The target was a BlaI/MecI/CopY family transcriptional regulator from Gemmatimonadota.

Target sequence: MGDAVRLSADGLAKVLGDLEARLLTAVWQFDEPVTARTVHEMVIVEHEVALLTVVTVLNKLVEKQILTRRKLHGLLHYEAAMAPGDFHDFVSRRMVEGVIDFAPERLAACFVDVLAERDPAQLDRLARLVDEARRRRG

Starting minibinder sequence: SSPEEIRKELEDLMVQMADEFVENAGKGDFAGLRELARRLAEKAEGFDPELHRLAKEVAENADDEAKAKEILERLLKV

Nothing was measured at the bench; all structures and effects on binding were computed predictions.

The first mutant, R53E/L54M, scored below the starting design, which remained the parent, the best design so far and the basis for the next edit. Both positions lay in binder helix 3, and neither original residue kept a steady contact with the target. The mutant could not be placed reliably on the target. An indirect effect on the binder's fold was possible, but the contacts offered no explanation.

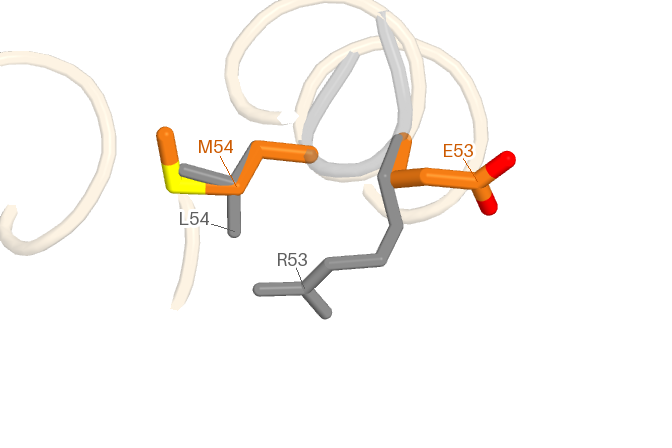
R53E/L54M laid onto the parent's pose, with old side chains gray and new ones orange; target residues, blue in the close-ups, are here too distant to be drawn. Only one of the repeated predictions is pictured each time, with dashes for its possible hydrogen bonds; only those that persist from model to model count as bonds in the text.

With V15I/Q16M, in binder helix 1, predicted affinity rose sharply, and this mutant became the parent. The partners stayed the same: binder position 15 lay against target R37 and L75, and position 16 against target L75. Isoleucine added a carbon, while methionine replaced a polar amide with a flexible, nonpolar chain. Either could have improved the fit around the target leucine, and this mutant alone could not separate them.

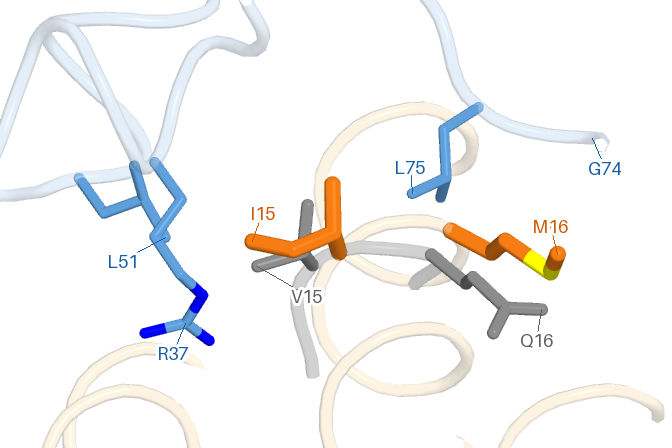
V15I/Q16M with target R37, L51, G74 and L75.

The reversion I15V was predicted to be neutral, so the parent kept I15. Valine met target R37 and L75 just as isoleucine had. Because this mutant differed from the start only by Q16M, it assigned the earlier gain mainly to the methionine, probably a better companion than glutamine for the hydrophobic side chain of target L75.

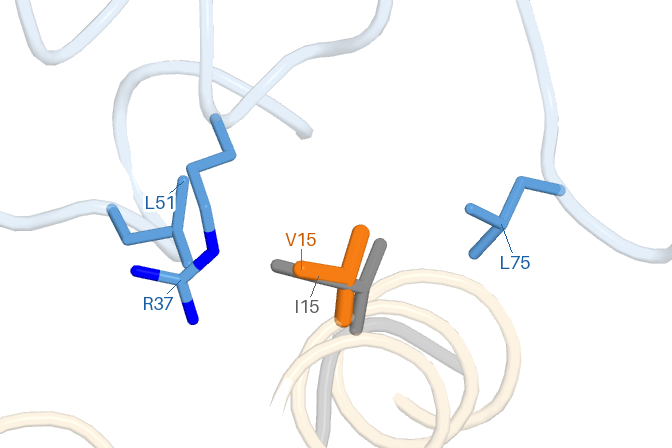
I15V beside target R37, L51 and L75.

E23D, farther along helix 1, scored far below the parent. Binder E23 had formed a salt bridge with target R69, and the aspartate kept that pairing while adding one with target K71. The contacts therefore did not account for the loss. The shorter side chain may have held its charge in a less favorable position; in any case, an extra salt bridge was no guarantee of a better design.

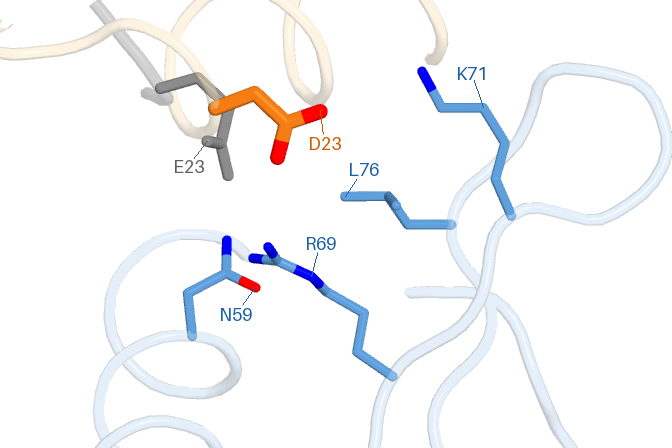
E23D with target N59, R69, K71 and L76.

Predicted affinity fell steeply with E73D, in binder helix 4. The glutamate had rested against target L52, whereas the aspartate only grazed it. The charge was unchanged, which pointed to length: the methylene groups of a glutamate can cover a leucine while keeping the carboxylate away, and aspartate has less of that nonpolar stem to offer.

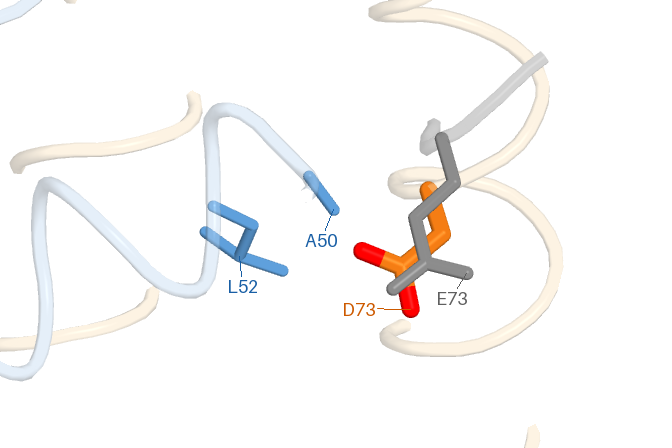
E73D near target A50 and L52.

E11R, in helix 1, was predicted to be beneficial and was carried forward. The binder's glutamate had hardly reached target R37, but the arginine lay against it, bringing like charges close together. Arginines can stack through their flat guanidinium groups, particularly where water screens the charge, so the added contact plausibly outweighed the repulsion.

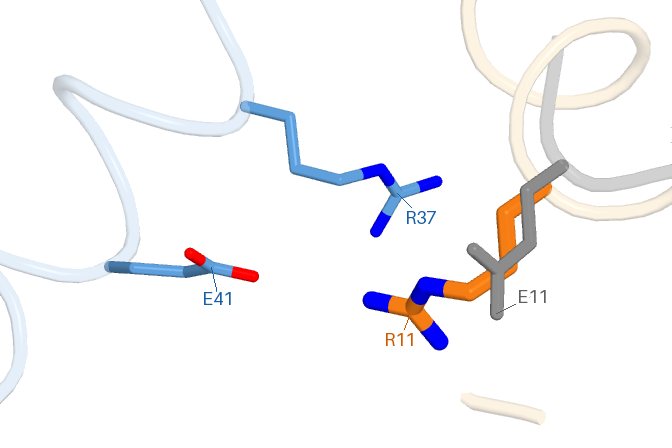
E11R with target R37 and E41.

The helix 1 edit F21I was predicted to be strongly deleterious. In the parent, the phenylalanine ring leaned on target L52; with isoleucine, no dependable arrangement of the complex emerged. Both residues are hydrophobic, so the ring's size and shape probably mattered, whether for covering the target leucine or for supporting the binder's own helices.

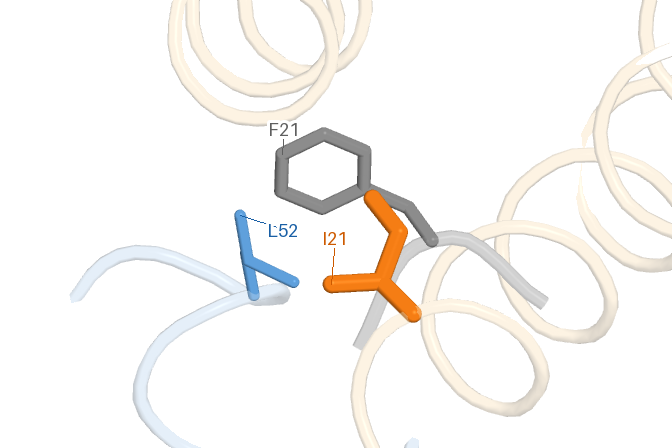
F21I next to target L52.

I15D scored above the parent and replaced it. The binder's isoleucine had touched target R37, L51 and L75. Aspartate gave up the leucines but stayed against R37 and formed a salt bridge with it. Elsewhere, binder M16 gained contact with target G74, and binder D19 gained a hydrogen bond to the backbone of target L76. A negative charge likely suited a spot where binder R11 and target R37 lay close together, and helix 1 may also have settled better against the target strand.

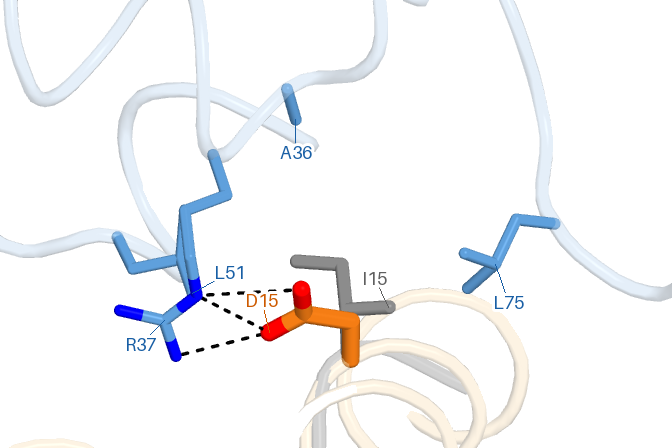
I15D among target A36, R37, L51 and L75.

M14K left predicted affinity about where it was, and the parent was retained. Binder M14, in helix 1, had only brushed target R37, and the lysine put a positive charge near that arginine without evident cost. A long, flexible lysine could perhaps stand in for methionine while turning its charged tip toward water.

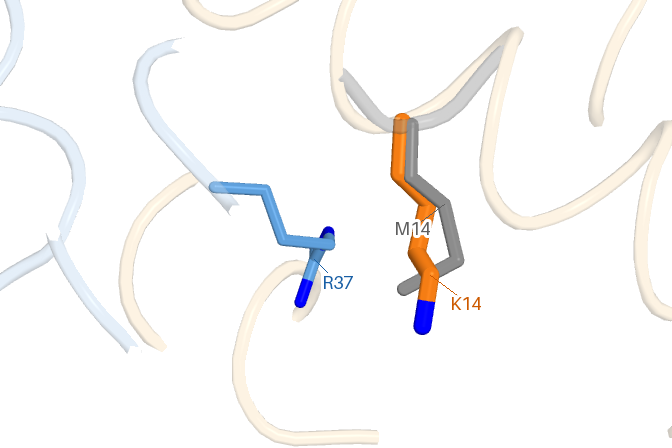
M14K beside target R37.

The double mutant V22R/K69R scored far below the parent. In helix 1, binder V22 had nestled against target V55 and T56; arginine kept both, reached target L52 and made a hydrogen bond to T56. In helix 4, binder K69 had lain along target L52, which its replacement scarcely met. Crowding a large charged group into a mostly nonpolar patch may have been costly, as may the loosened helix 4 contact, but neither edit was tested alone.

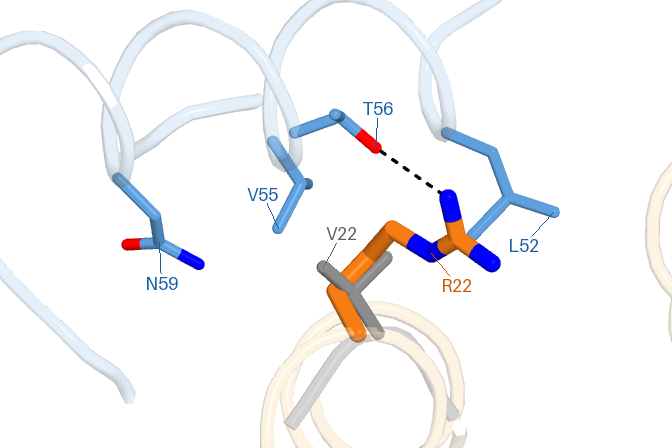
V22R with target L52, V55, T56 and N59.

E23L was predicted to be neutral and was not kept. The binder traded its salt bridge to target R69 for a nonpolar contact with target L76, and binder D12 lost touch with target L75. The salt bridge was thus replaceable, possibly because hydrophobic contact compensated for it. At this position, a change of chemical class was tolerated better than the seemingly conservative aspartate.

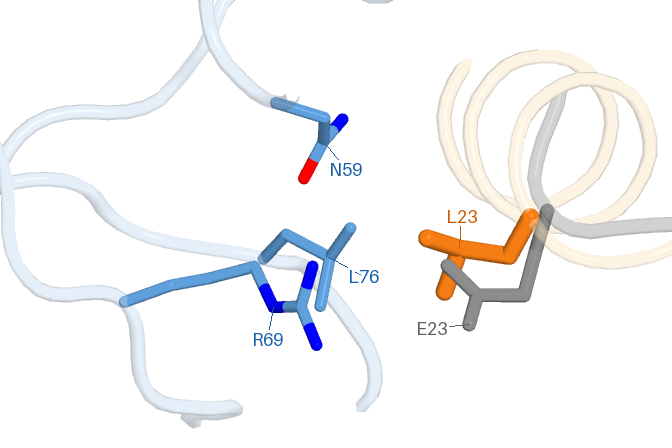
E23L with target N59, R69 and L76.

With M14D, predicted affinity fell a long way. The binder's methionine had made only marginal contact with target R37, and the mutant yielded no trustworthy model of the complex, so direct contacts explained little. Since lysine had been tolerated here, the position may have needed a long, helix-favoring side chain. Aspartate is short and a poor helix former, however attractive its charge might look near an arginine.

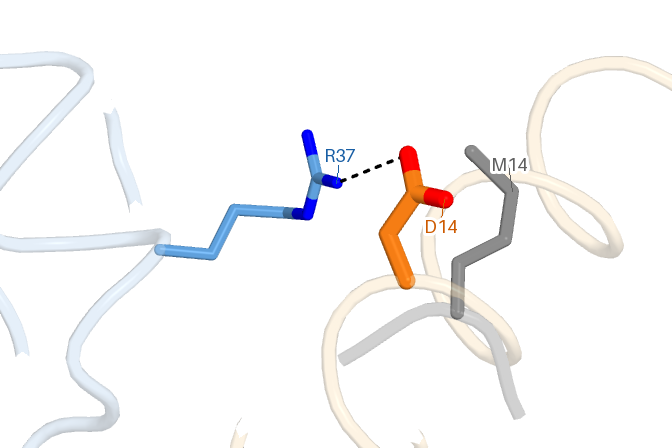
M14D near target R37.

D29K/V58I scored level with the parent, which stayed in place. Binder position 29 lay in a loop and position 58 in helix 3, and neither engaged the target consistently before or after the edits. The contact between binder D12 and target L75 disappeared again without a clear penalty, suggesting that it contributed little.

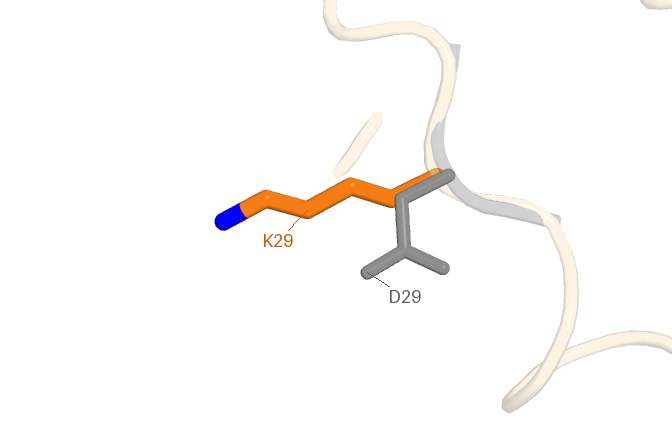
D29K, with no target residue near enough to be drawn.

The pair D12P/K69I was predicted to be highly deleterious. Proline at binder position 12 nearly lost the aspartate's contact with target L75, while isoleucine at 69 still met target L52. Binder E23 gained a salt bridge to target K71, but binder V22 parted from target T56, and binder L76 from target L52. Proline lacks the backbone hydrogen that a helix uses for bonding, so a distorted helix 1 was a plausible cause of these scattered shifts, although K69I could have contributed.

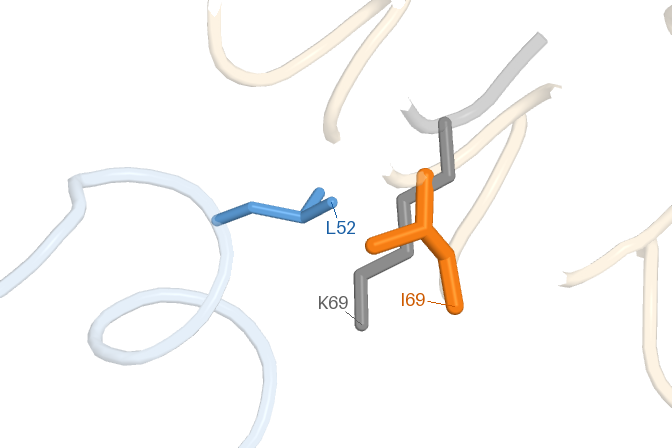
K69I beside target L52.

Predicted affinity fell with E73V/L76Q, both in binder helix 4. Valine at 73 made only glancing contact with target L52, where glutamate had sat firmly. Binder L76 had spanned target L51 and L52, but glutamine retained just L51, and binder L72 also lost L52. Together, the edits appeared to strip cover from this hydrophobic target residue.

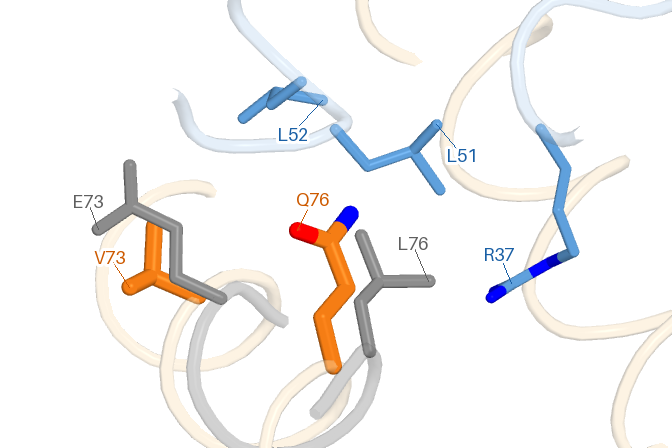
E73V/L76Q with target R37, L51 and L52.

V22L/E73I scored below the parent. Leucine at binder position 22 kept target V55 but exchanged target T56 for L52. Isoleucine at 73 hardly reached target L52, and binder L72 again came away from it. The new contact from helix 1 apparently did not make up for those lost, though the share of each edit remained unknown.

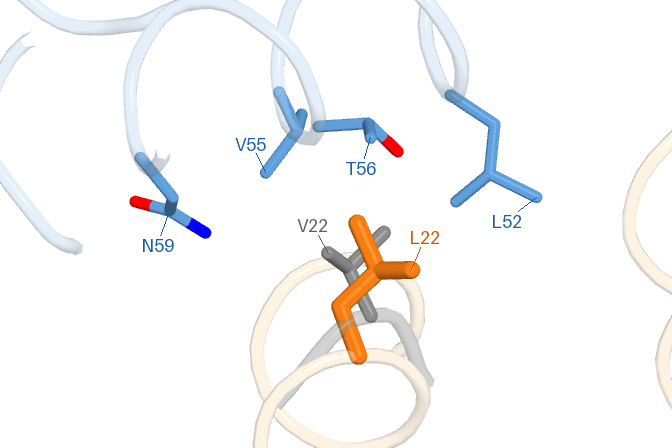
V22L among target L52, V55, T56 and N59.

For D12W/E73V, predicted affinity was essentially unchanged, and neither edit was adopted. The binder's tryptophan preserved the contact with target L75, added target H77 and formed a hydrogen bond to the backbone of target H73. Binder D15 also picked up target L75, while valine at binder position 73 once more only skimmed target L52. A gain at one site may have cancelled a loss at the other, but without single mutants both edits could equally have been neutral.

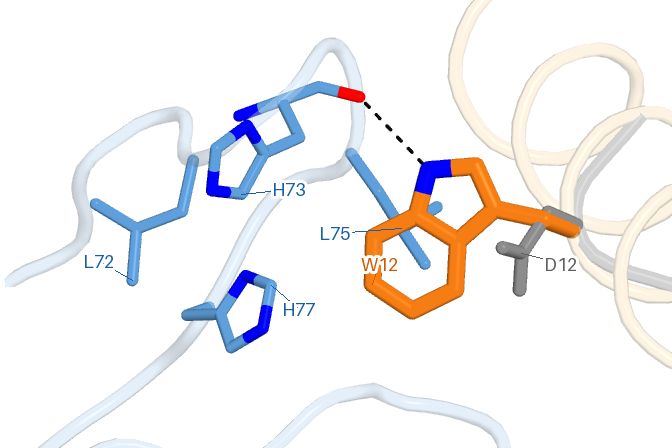
D12W with target L72, H73, L75 and H77.

M16L/E23W, both in helix 1, brought a large fall in predicted affinity. Binder M16 had reached target G74 and L75, whereas leucine reached only L75. Tryptophan at binder position 23 lay against target R69 but could not form the glutamate's salt bridge. Since E23L had given up that bridge harmlessly, the likelier causes were the tryptophan's bulk, the leucine's shorter, branched shape, or both.

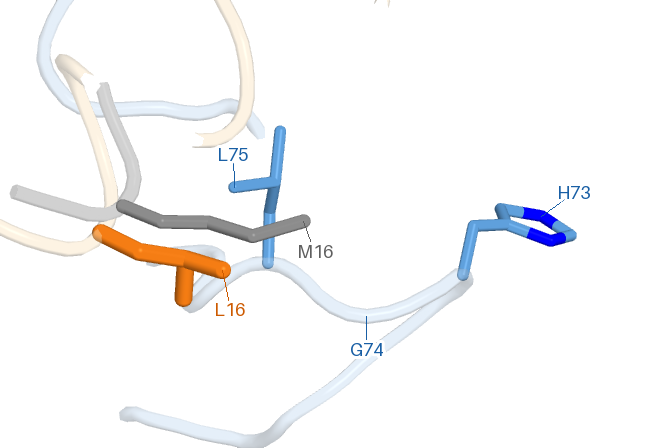
M16L near target H73, G74 and L75.

M16F was predicted to be deleterious. Phenylalanine touched target G74 and L75 as methionine had, while target L75 gained contact with binder D15 and lost it with binder D12. These small changes did not clearly explain the result. A rigid ring probably followed the surface where the target's loop met its strand less closely than a flexible methionine did.

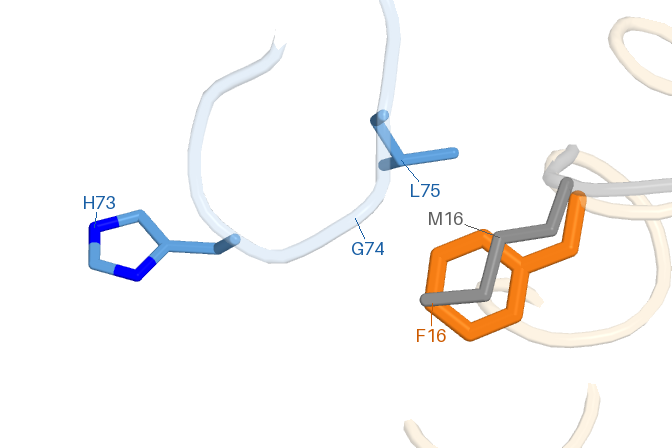
M16F beside target H73, G74 and L75.

The best design overall was therefore the parent produced by I15D, which differed from the start by E11R/V15D/Q16M. It scored far above the starting design, and its interface was predicted with confidence.

Final sequence: SSPEEIRKELRDLMDMMADEFVENAGKGDFAGLRELARRLAEKAEGFDPELHRLAKEVAENADDEAKAKEILERLLKV

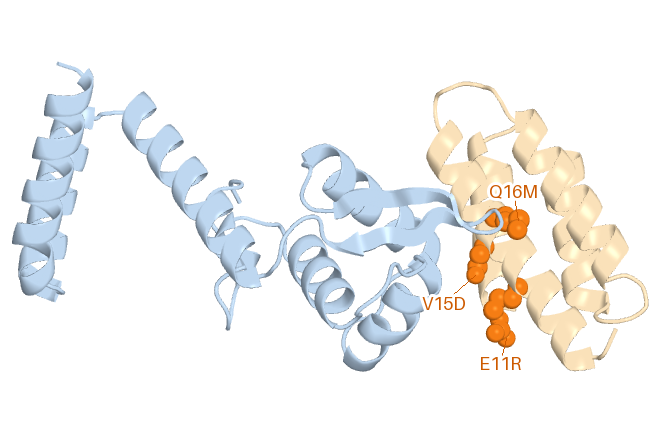
The whole final complex, with the target pale blue, the binder pale orange and the side chains changed by E11R/V15D/Q16M as orange spheres.

Against this target, the predictions favored an interface carried by binder helices 1 and 4. In helix 1, they preferred a flexible, nonpolar methionine at position 16, against target G74 and L75, to either glutamine or phenylalanine. Around target R37 they favored an arginine at binder position 11 lying alongside it and an aspartate at 15 forming a salt bridge. Binder D19 supplied a hydrogen bond to the backbone of target L76, though it was never varied. Binder F21 offered an aromatic ring to target L52, and binder V22 a compact hydrophobic group to target V55 and T56; larger residues at 22 appeared only in double mutants, both of which scored lower.

In helix 4, the predictions favored keeping binder K69, L72, E73 and L76 gathered around target L52, with the long charged side chains apparently serving as packing surfaces beside the leucines. There was more latitude at binder position 23, which accepted glutamate or leucine, and at 14, which accepted methionine or lysine. The edits to avoid were aspartate at binder positions 14, 23 or 73, isoleucine at 21 and phenylalanine at 16, along with, on the weaker evidence of paired edits, proline within helix 1 and a polar residue at binder position 76. Throughout, side-chain length and shape were at least as useful a guide to predicted affinity as charge.